# Side-chain swaps in an antibody Fv against a Roseobacter DUF3223 protein

The site on this DUF3223 domain-containing protein from Roseobacter sp. posed a problem of mixed charge. Acidic and basic side chains lay close together across helices, loops and strands, with few large hydrophobic groups among them. A binder had to compensate polar groups for the water it displaced, and a charge suited to one residue could repel its neighbour.

Target sequence: MARKIPVTVGGIEYESKKDAIEHFKKMLNRYDIGDRVSAGDQAELHELVKRHPEAEARIGTGVESFSVRDGDFGTQCFSITRLDGTTQNFSFRACI

Starting Fv: VH: DVQLQESGPSLVKPSQTLSLTCSVTGDSISSRSWSWIRKFPGNRLEYMGFVRYRDYTFYNPSLKSRISITRDTSKNQYYLDLNSVTTEDTATYYCANRNLDYWGQGTLVTVSA VL: DIVLTQSPATLSVTPGNSVSLSCRASQSVHDQLHWYQQKSHESPRLLIKYANTLESGIPSRFSGSGSGTDFTLSINSVETEDFGMYFCQQNLDLPRTFGGGTKLEIK

In silico complex, binder last:
Amino acid sequence: MARKIPVTVGGIEYESKKDAIEHFKKMLNRYDIGDRVSAGDQAELHELVKRHPEAEARIGTGVESFSVRDGDFGTQCFSITRLDGTTQNFSFRACI
Amino acid sequence: DVQLQESGPSLVKPSQTLSLTCSVTGDSISSRSWSWIRKFPGNRLEYMGFVRYRDYTFYNPSLKSRISITRDTSKNQYYLDLNSVTTEDTATYYCANRNLDYWGQGTLVTVSA
Amino acid sequence: DIVLTQSPATLSVTPGNSVSLSCRASQSVHDQLHWYQQKSHESPRLLIKYANTLESGIPSRFSGSGSGTDFTLSINSVETEDFGMYFCQQNLDLPRTFGGGTKLEIK
Repeated sequence: MARKIPVTVGGIEYESKKDAIEHFKKMLNRYDIGDRVSAGDQAELHELVKRHPEAEARIGTGVESFSVRDGDFGTQCFSITRLDGTTQNFSFRACI
Repeated sequence: DVQLQESGPSLVKPSQTLSLTCSVTGDSISSRSWSWIRKFPGNRLEYMGFVRYRDYTFYNPSLKSRISITRDTSKNQYYLDLNSVTTEDTATYYCANRNLDYWGQGTLVTVSA
Repeated sequence: DIVLTQSPATLSVTPGNSVSLSCRASQSVHDQLHWYQQKSHESPRLLIKYANTLESGIPSRFSGSGSGTDFTLSINSVETEDFGMYFCQQNLDLPRTFGGGTKLEIK
């Protein structure tokens, strides 16, 4: 079996990409559409979003808060509320 | 103002299917997630499961294949079906939103021969 | 399943005194711990969400603290309307689970 390659998000190490995906998938599914995430989950998402290939564009003017919003075709997705009041969805999978 | 109300029989015989309806007013059920919870004699609460958009469901493994949660967006209602009940299923049944900040009044269902 | 253990099972208090109720989780639930009050013949009522955030409309004499595995609900200067059952509930993992409850009763 191939060695797992750890993924680190902020100060938290996951044994593999799969483990990180499952963690954030469980986090996303703790909320309903329209919910603001808890303070603890926001701290993790601040570190996660920096890993996005388009992090600068997604973050824009800066992150005010994180929430869960409609994704494409009625799915759930993490969303940024920016300092200027605009919103931006992002894929947690793209950040891993 | 969101309100939920349970309805259905208060007495069910063993081996039958327990069927309950939750009627929701003040919000549309089509875009949100909706739960069933039960409280046993002795004050033990059990989260049963939820249904959400595109009829995605989660069921507590303790209920396994006995439970079904469905919805009818045209009636703004969602439903609990619990198959093959025994006296151990006697409980007060609550409907609630997924975040559990809006609850119905609860309905006592007794399973007895 | 994540087990939540509440203590004490019963707490007798004279109105005007303060109390603390304990909830311990079998594993870390981070901040995903909520507190409910349930009075006789009523539905559960959300008091505290995410360990320490007071729900809108709940009196400020209620407060929550803790993270990880050890959580506390505090009621400063208990009022007669506060007697009833209190449950903690975790939302870290499915199935969601509840504690066994603490009964707050008049001394």

All structures and outcomes were computed, so statements about binding describe the quality of a modelled interface, untested by experiment. Numbering is sequential along each chain; binder residues carry VH or VL, and unprefixed residues belong to the target. Each mutant was compared with the parent sequence, meaning the best design up to that point.

## 1. VH R32S + S33P

In CDR-H1, VH R32 grazed D32 and I33, while VH S33 hydrogen-bonded to D32 through both backbone and side chain. Predicted affinity fell sharply, and no reliable binding pose emerged. Proline lacks both a hydroxyl and a backbone NH, which may have released D32, although neither swap was tested alone.

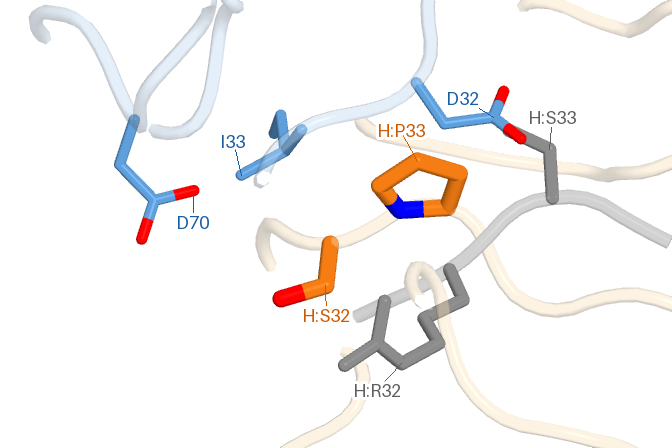
VH R32S + S33P near target D32, I33 and D70, with old side chains in gray, new ones in orange and target residues in blue. Dashes in these pictures mark polar contacts in a single prediction; a bond that most other predictions lack is treated as absent in the text.

## 2. VH R52H + N99H

VH R52 made hydrogen bonds to N29 and Q76, and VH N99 to D35. The double swap brought a large fall in predicted affinity, and the Fv could not be placed with confidence. Histidine may have matched neither arginine's reach nor asparagine's geometry, but the two effects could not be separated.

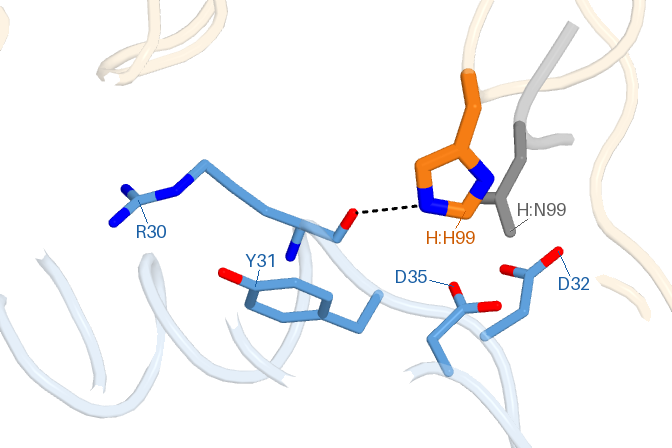
VH N99H with target R30, Y31, D32 and D35.

## 3. VL L92Y

VL L92, in CDR-L3, hydrogen-bonded to R30 through its backbone. Predicted affinity rose, and the swap entered the parent sequence. The tyrosine lay against K26 and R30, whose long hydrocarbon stems probably offered useful packing in this background. Elsewhere, VH R32 gained a hydrogen bond to the I33 backbone and VH R54 lost its bond to the F73 backbone, so the benefit need not have been purely local.

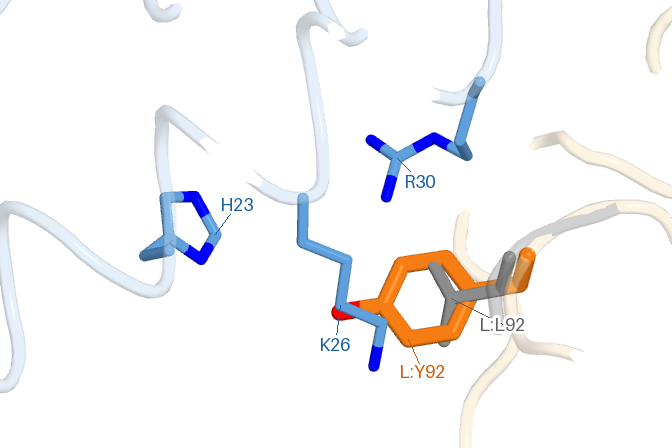
VL L92Y with target H23, K26 and R30.

## 4. VH R32Y + Y53D + R98S

VH R32 bonded to the I33 backbone, VH Y53 rested on G74, and VH R98 bonded to the N29 backbone while lying against D32. This mutant fell far below the parent sequence in predicted affinity and gave no dependable pose. Removing two arginines and adding an aspartate plausibly suited the acidic surface around D32 and D70 poorly, though no single swap could be blamed.

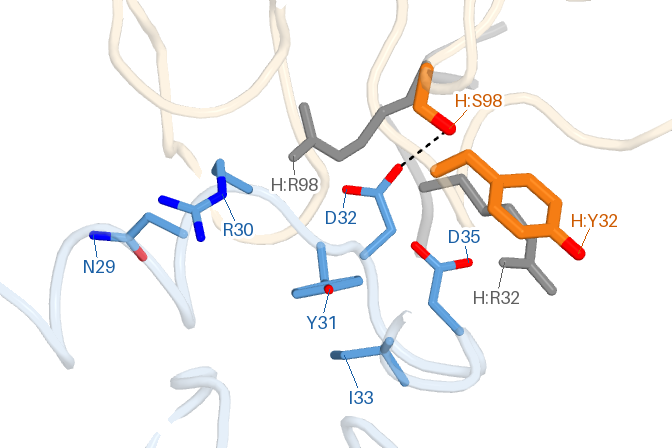
VH R32Y + R98S with target N29 through I33 and D35.

## 5. VH R98K + VL Y92I + VL D93E

VH R98 contacted the N29 backbone and D32, VL Y92 covered K26 and R30, and VL D93 both packed and formed a salt bridge with K26. Predicted affinity fell steeply.

Much of the interface nevertheless survived. VH K98 bonded to the N29 and Y31 backbones and lay against Y31 and D32, VL I92 met R30, and VL E93 kept the salt bridge. Both VL positions stopped packing against K26, but the contacts did not fully explain so large a loss.

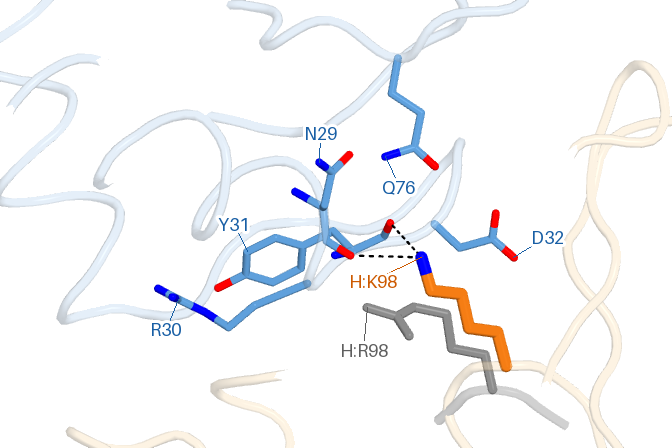
VH R98K with target N29 through D32 and Q76.

## 6. VH Y53R + Y56I + F58N

Of these CDR-H2 residues, only VH Y53 touched the target consistently, at G74. A rise in predicted affinity followed, and all three swaps were carried forward. VH R53 formed a salt bridge with D70, hydrogen-bonded to the G74 and T75 backbones, and packed against I33 and G74. Because VH I56 and VH N58 made no lasting contact, the arginine was the likeliest contributor, though it was not tested alone.

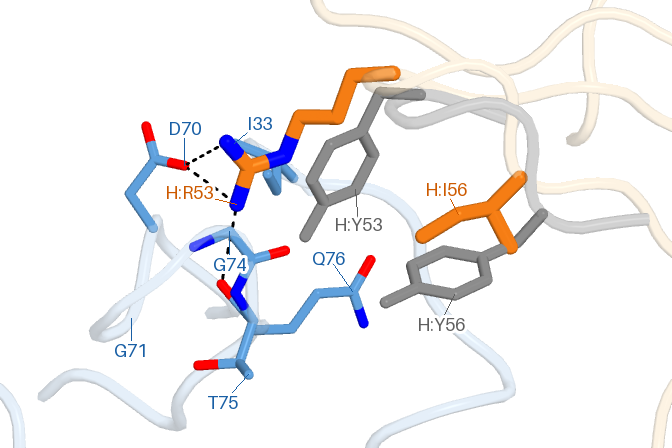
VH Y53R + Y56I with target I33, D70, G74 and T75.

## 7. VH R52Y + VH R98P + VL Y50K

VH R52 now only brushed G74. VH R98 bonded to the N29 and Y31 backbones and leaned on D32, while VL Y50 lay against Y31 and S38. The fall in predicted affinity was large, and no trustworthy pose remained to explain it. Proline may have distorted CDR-H3, but either accompanying swap could also have mattered.

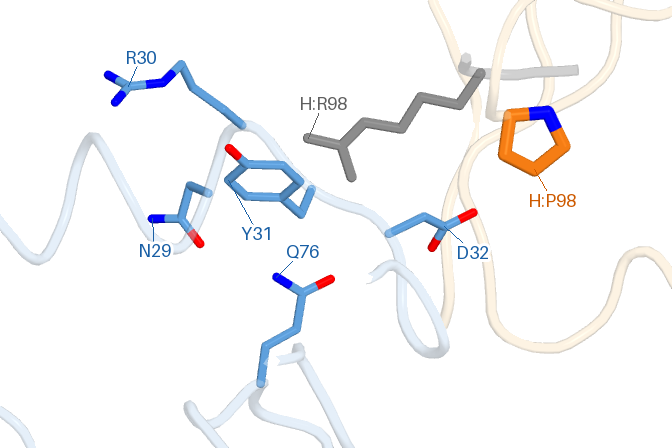
VH R98P, superposed on the earlier design's pose, with target N29 through D32 and Q76.

## 8. VL H30K + T53E

VL H30 made glancing contact with H23 and E44, and VL T53 had no regular partner. With this pair predicted affinity rose, and both swaps were retained. VL K30 formed salt bridges with D41 and E44, whereas VL E53 merely skimmed A39. Pairing with the two helical carboxylates probably outweighed the lysine's closeness to the like-charged R30, although the swaps were not separated.

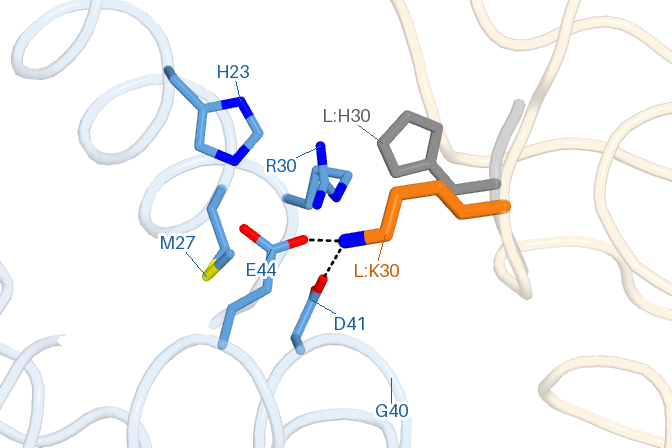
VL H30K with target H23, R30, D41 and E44.

## 9. VL D31S + Y50R

VL D31 hydrogen-bonded to S38 and the G40 backbone, and VL Y50 packed against Y31 and S38. Predicted affinity fell by a wide margin.

VL S31 held no stable contact, and VL R50 kept only S38. VL K30 lost both its D41 salt bridge and its proximity to R30, and CDR-H2 contacts rearranged around D70, F73 and G74. Together the swaps may have loosened the hold near S38 enough to shift the whole Fv.

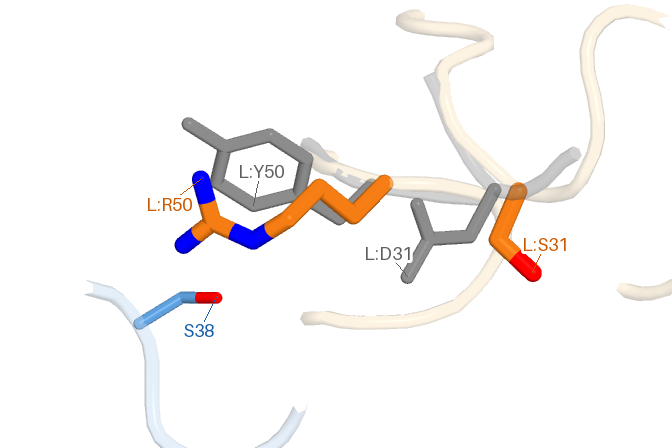
VL D31S + Y50R with target S38, the old binder superposed on the new pose.

## 10. VL Y92V

The ring of VL Y92 rested on K26 and R30. With valine in its place, predicted affinity fell. The new side chain scarcely reached either residue, suggesting that it was too short to cover this face of the helix.

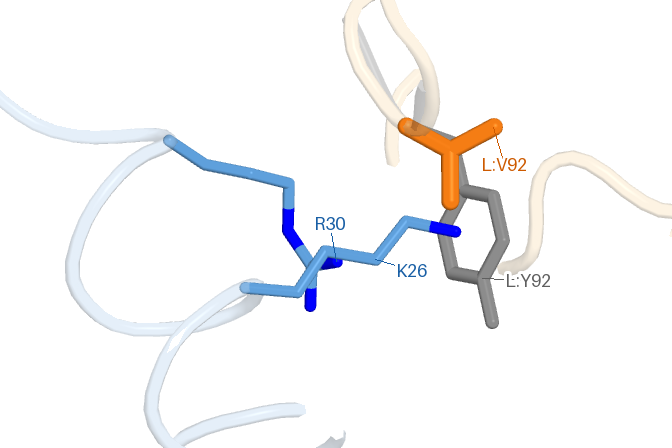
VL Y92V with target K26 and R30.

## 11. VH R98F

VH R98, in CDR-H3, donated hydrogen bonds to the N29 and Y31 backbones and sat against D32. Predicted affinity rose, making this mutant the parent sequence.

The phenylalanine packed across R30, Y31 and D32, while VH R52 gained a bond to the Y31 backbone and a salt bridge with D32. VH R54 traded its F73 backbone bond for packing against G74, and VL N91 lost a bond to the R30 backbone. The gain plausibly reflected a division of labour, with the ring covering the surface and VH R52 satisfying its polar groups.

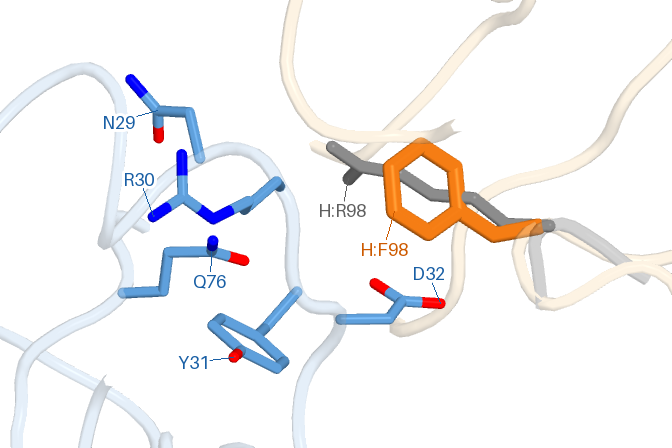
VH R98F with target N29 through D32 and Q76.

## 12. VL Y92W

VL Y92 lay against K26 and R30, and its backbone now hydrogen-bonded to R30. Tryptophan left predicted affinity essentially unchanged, so tyrosine stayed. The indole packed only against R30, where its larger surface may have offset the lost contacts.

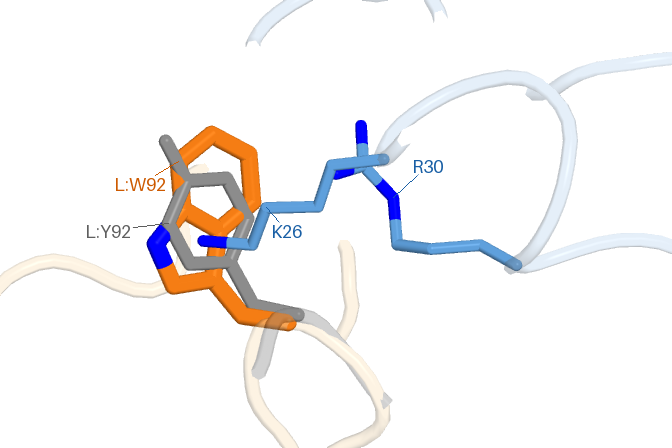
VL Y92W with target K26 and R30.

## 13. VL Q32V

VL Q32 packed against R30 and hydrogen-bonded to Y31, S38 and D41. The swap caused predicted affinity to fall. Valine preserved the packing but could form none of those bonds. VL D31 also lost its bonds to S38 and G40, and VL Y92 its backbone bond to R30, suggesting that the glutamine amide had organized a wider polar network.

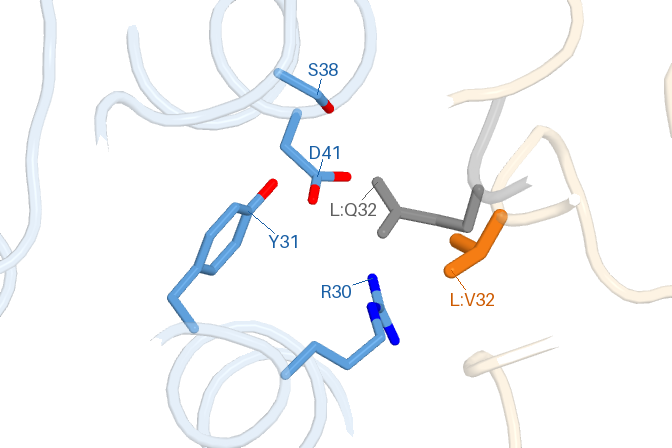
VL Q32V with target R30, Y31, S38 and D41.

## 14. VL Y92L

This swap restored the starting leucine in place of VL Y92, which contacted K26 and R30. Predicted affinity held about level, and the parent sequence was kept. Leucine packed against R30 alone. Tyrosine's earlier advantage thus appeared to depend on background; by this stage, sufficient reach to R30 may have mattered more than an aromatic ring or contact with K26.

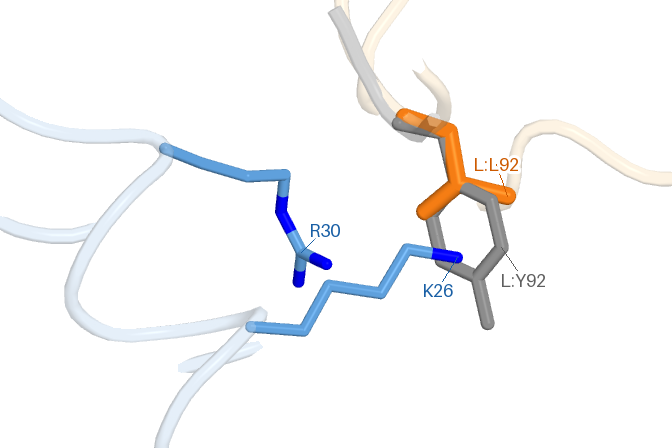
VL Y92L with target K26 and R30.

## 15. VH N58Y

VH N58 had no persistent contact with the target. No appreciable change in predicted affinity resulted, and the swap was not adopted. Tyrosine found no partner either, consistent with a position outside the interface.

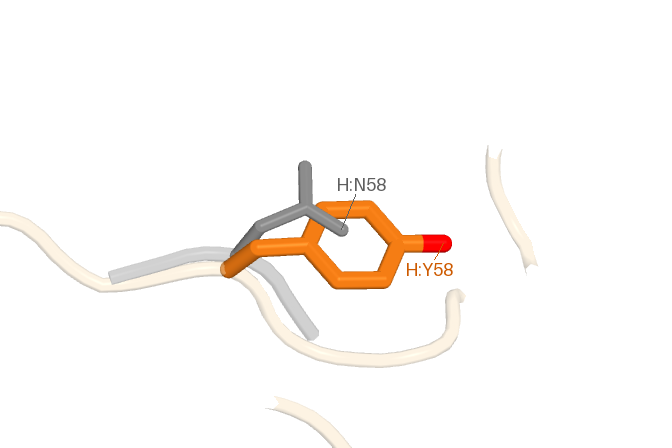
VH N58Y, with no target residue near enough to be drawn.

## The final design and the target's preferences

Mutant 11 was the best overall, with predicted affinity far above that of the starting Fv and a confidently modelled interface. It carried VH Y53R + Y56I + F58N + R98F and VL H30K + T53E + L92Y.

Final Fv: VH: DVQLQESGPSLVKPSQTLSLTCSVTGDSISSRSWSWIRKFPGNRLEYMGFVRRRDITNYNPSLKSRISITRDTSKNQYYLDLNSVTTEDTATYYCANFNLDYWGQGTLVTVSA VL: DIVLTQSPATLSVTPGNSVSLSCRASQSVKDQLHWYQQKSHESPRLLIKYANELESGIPSRFSGSGSGTDFTLSINSVETEDFGMYFCQQNYDLPRTFGGGTKLEIK

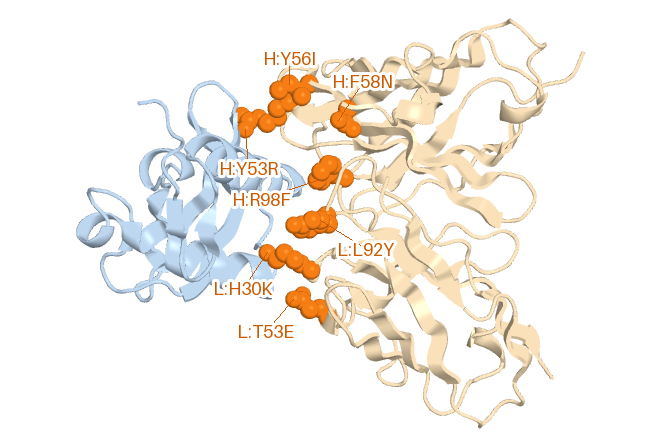
The whole final complex, with the target in pale blue, the binder in pale orange and side chains that differ from the start as orange spheres.

The predictions favored packing over R30, Y31 and D32, surrounded by matched charges. VH F98, VL Y50 and a sizeable side chain at VL 92 supplied that packing, with tyrosine, tryptophan and leucine comparable at VL 92 in the final background. Long cations met the target's acids: VH R52 at D32, VH R53 at D70, and VL K30 at D41 and E44. VL D93 answered K26. Hydrogen bonds came from VL Q32, whose value a single swap supported, and from VL D31, VH S33 and VH N99, which were changed only in combination.

The predictions disfavored valine at VL 32 or VL 92. With less certainty about the individual swaps, they also argued against proline at VH 33 or VH 98, shedding positive charge near D32 and D70 without replacing the contacts, and changing VL D31 and VL Y50 together.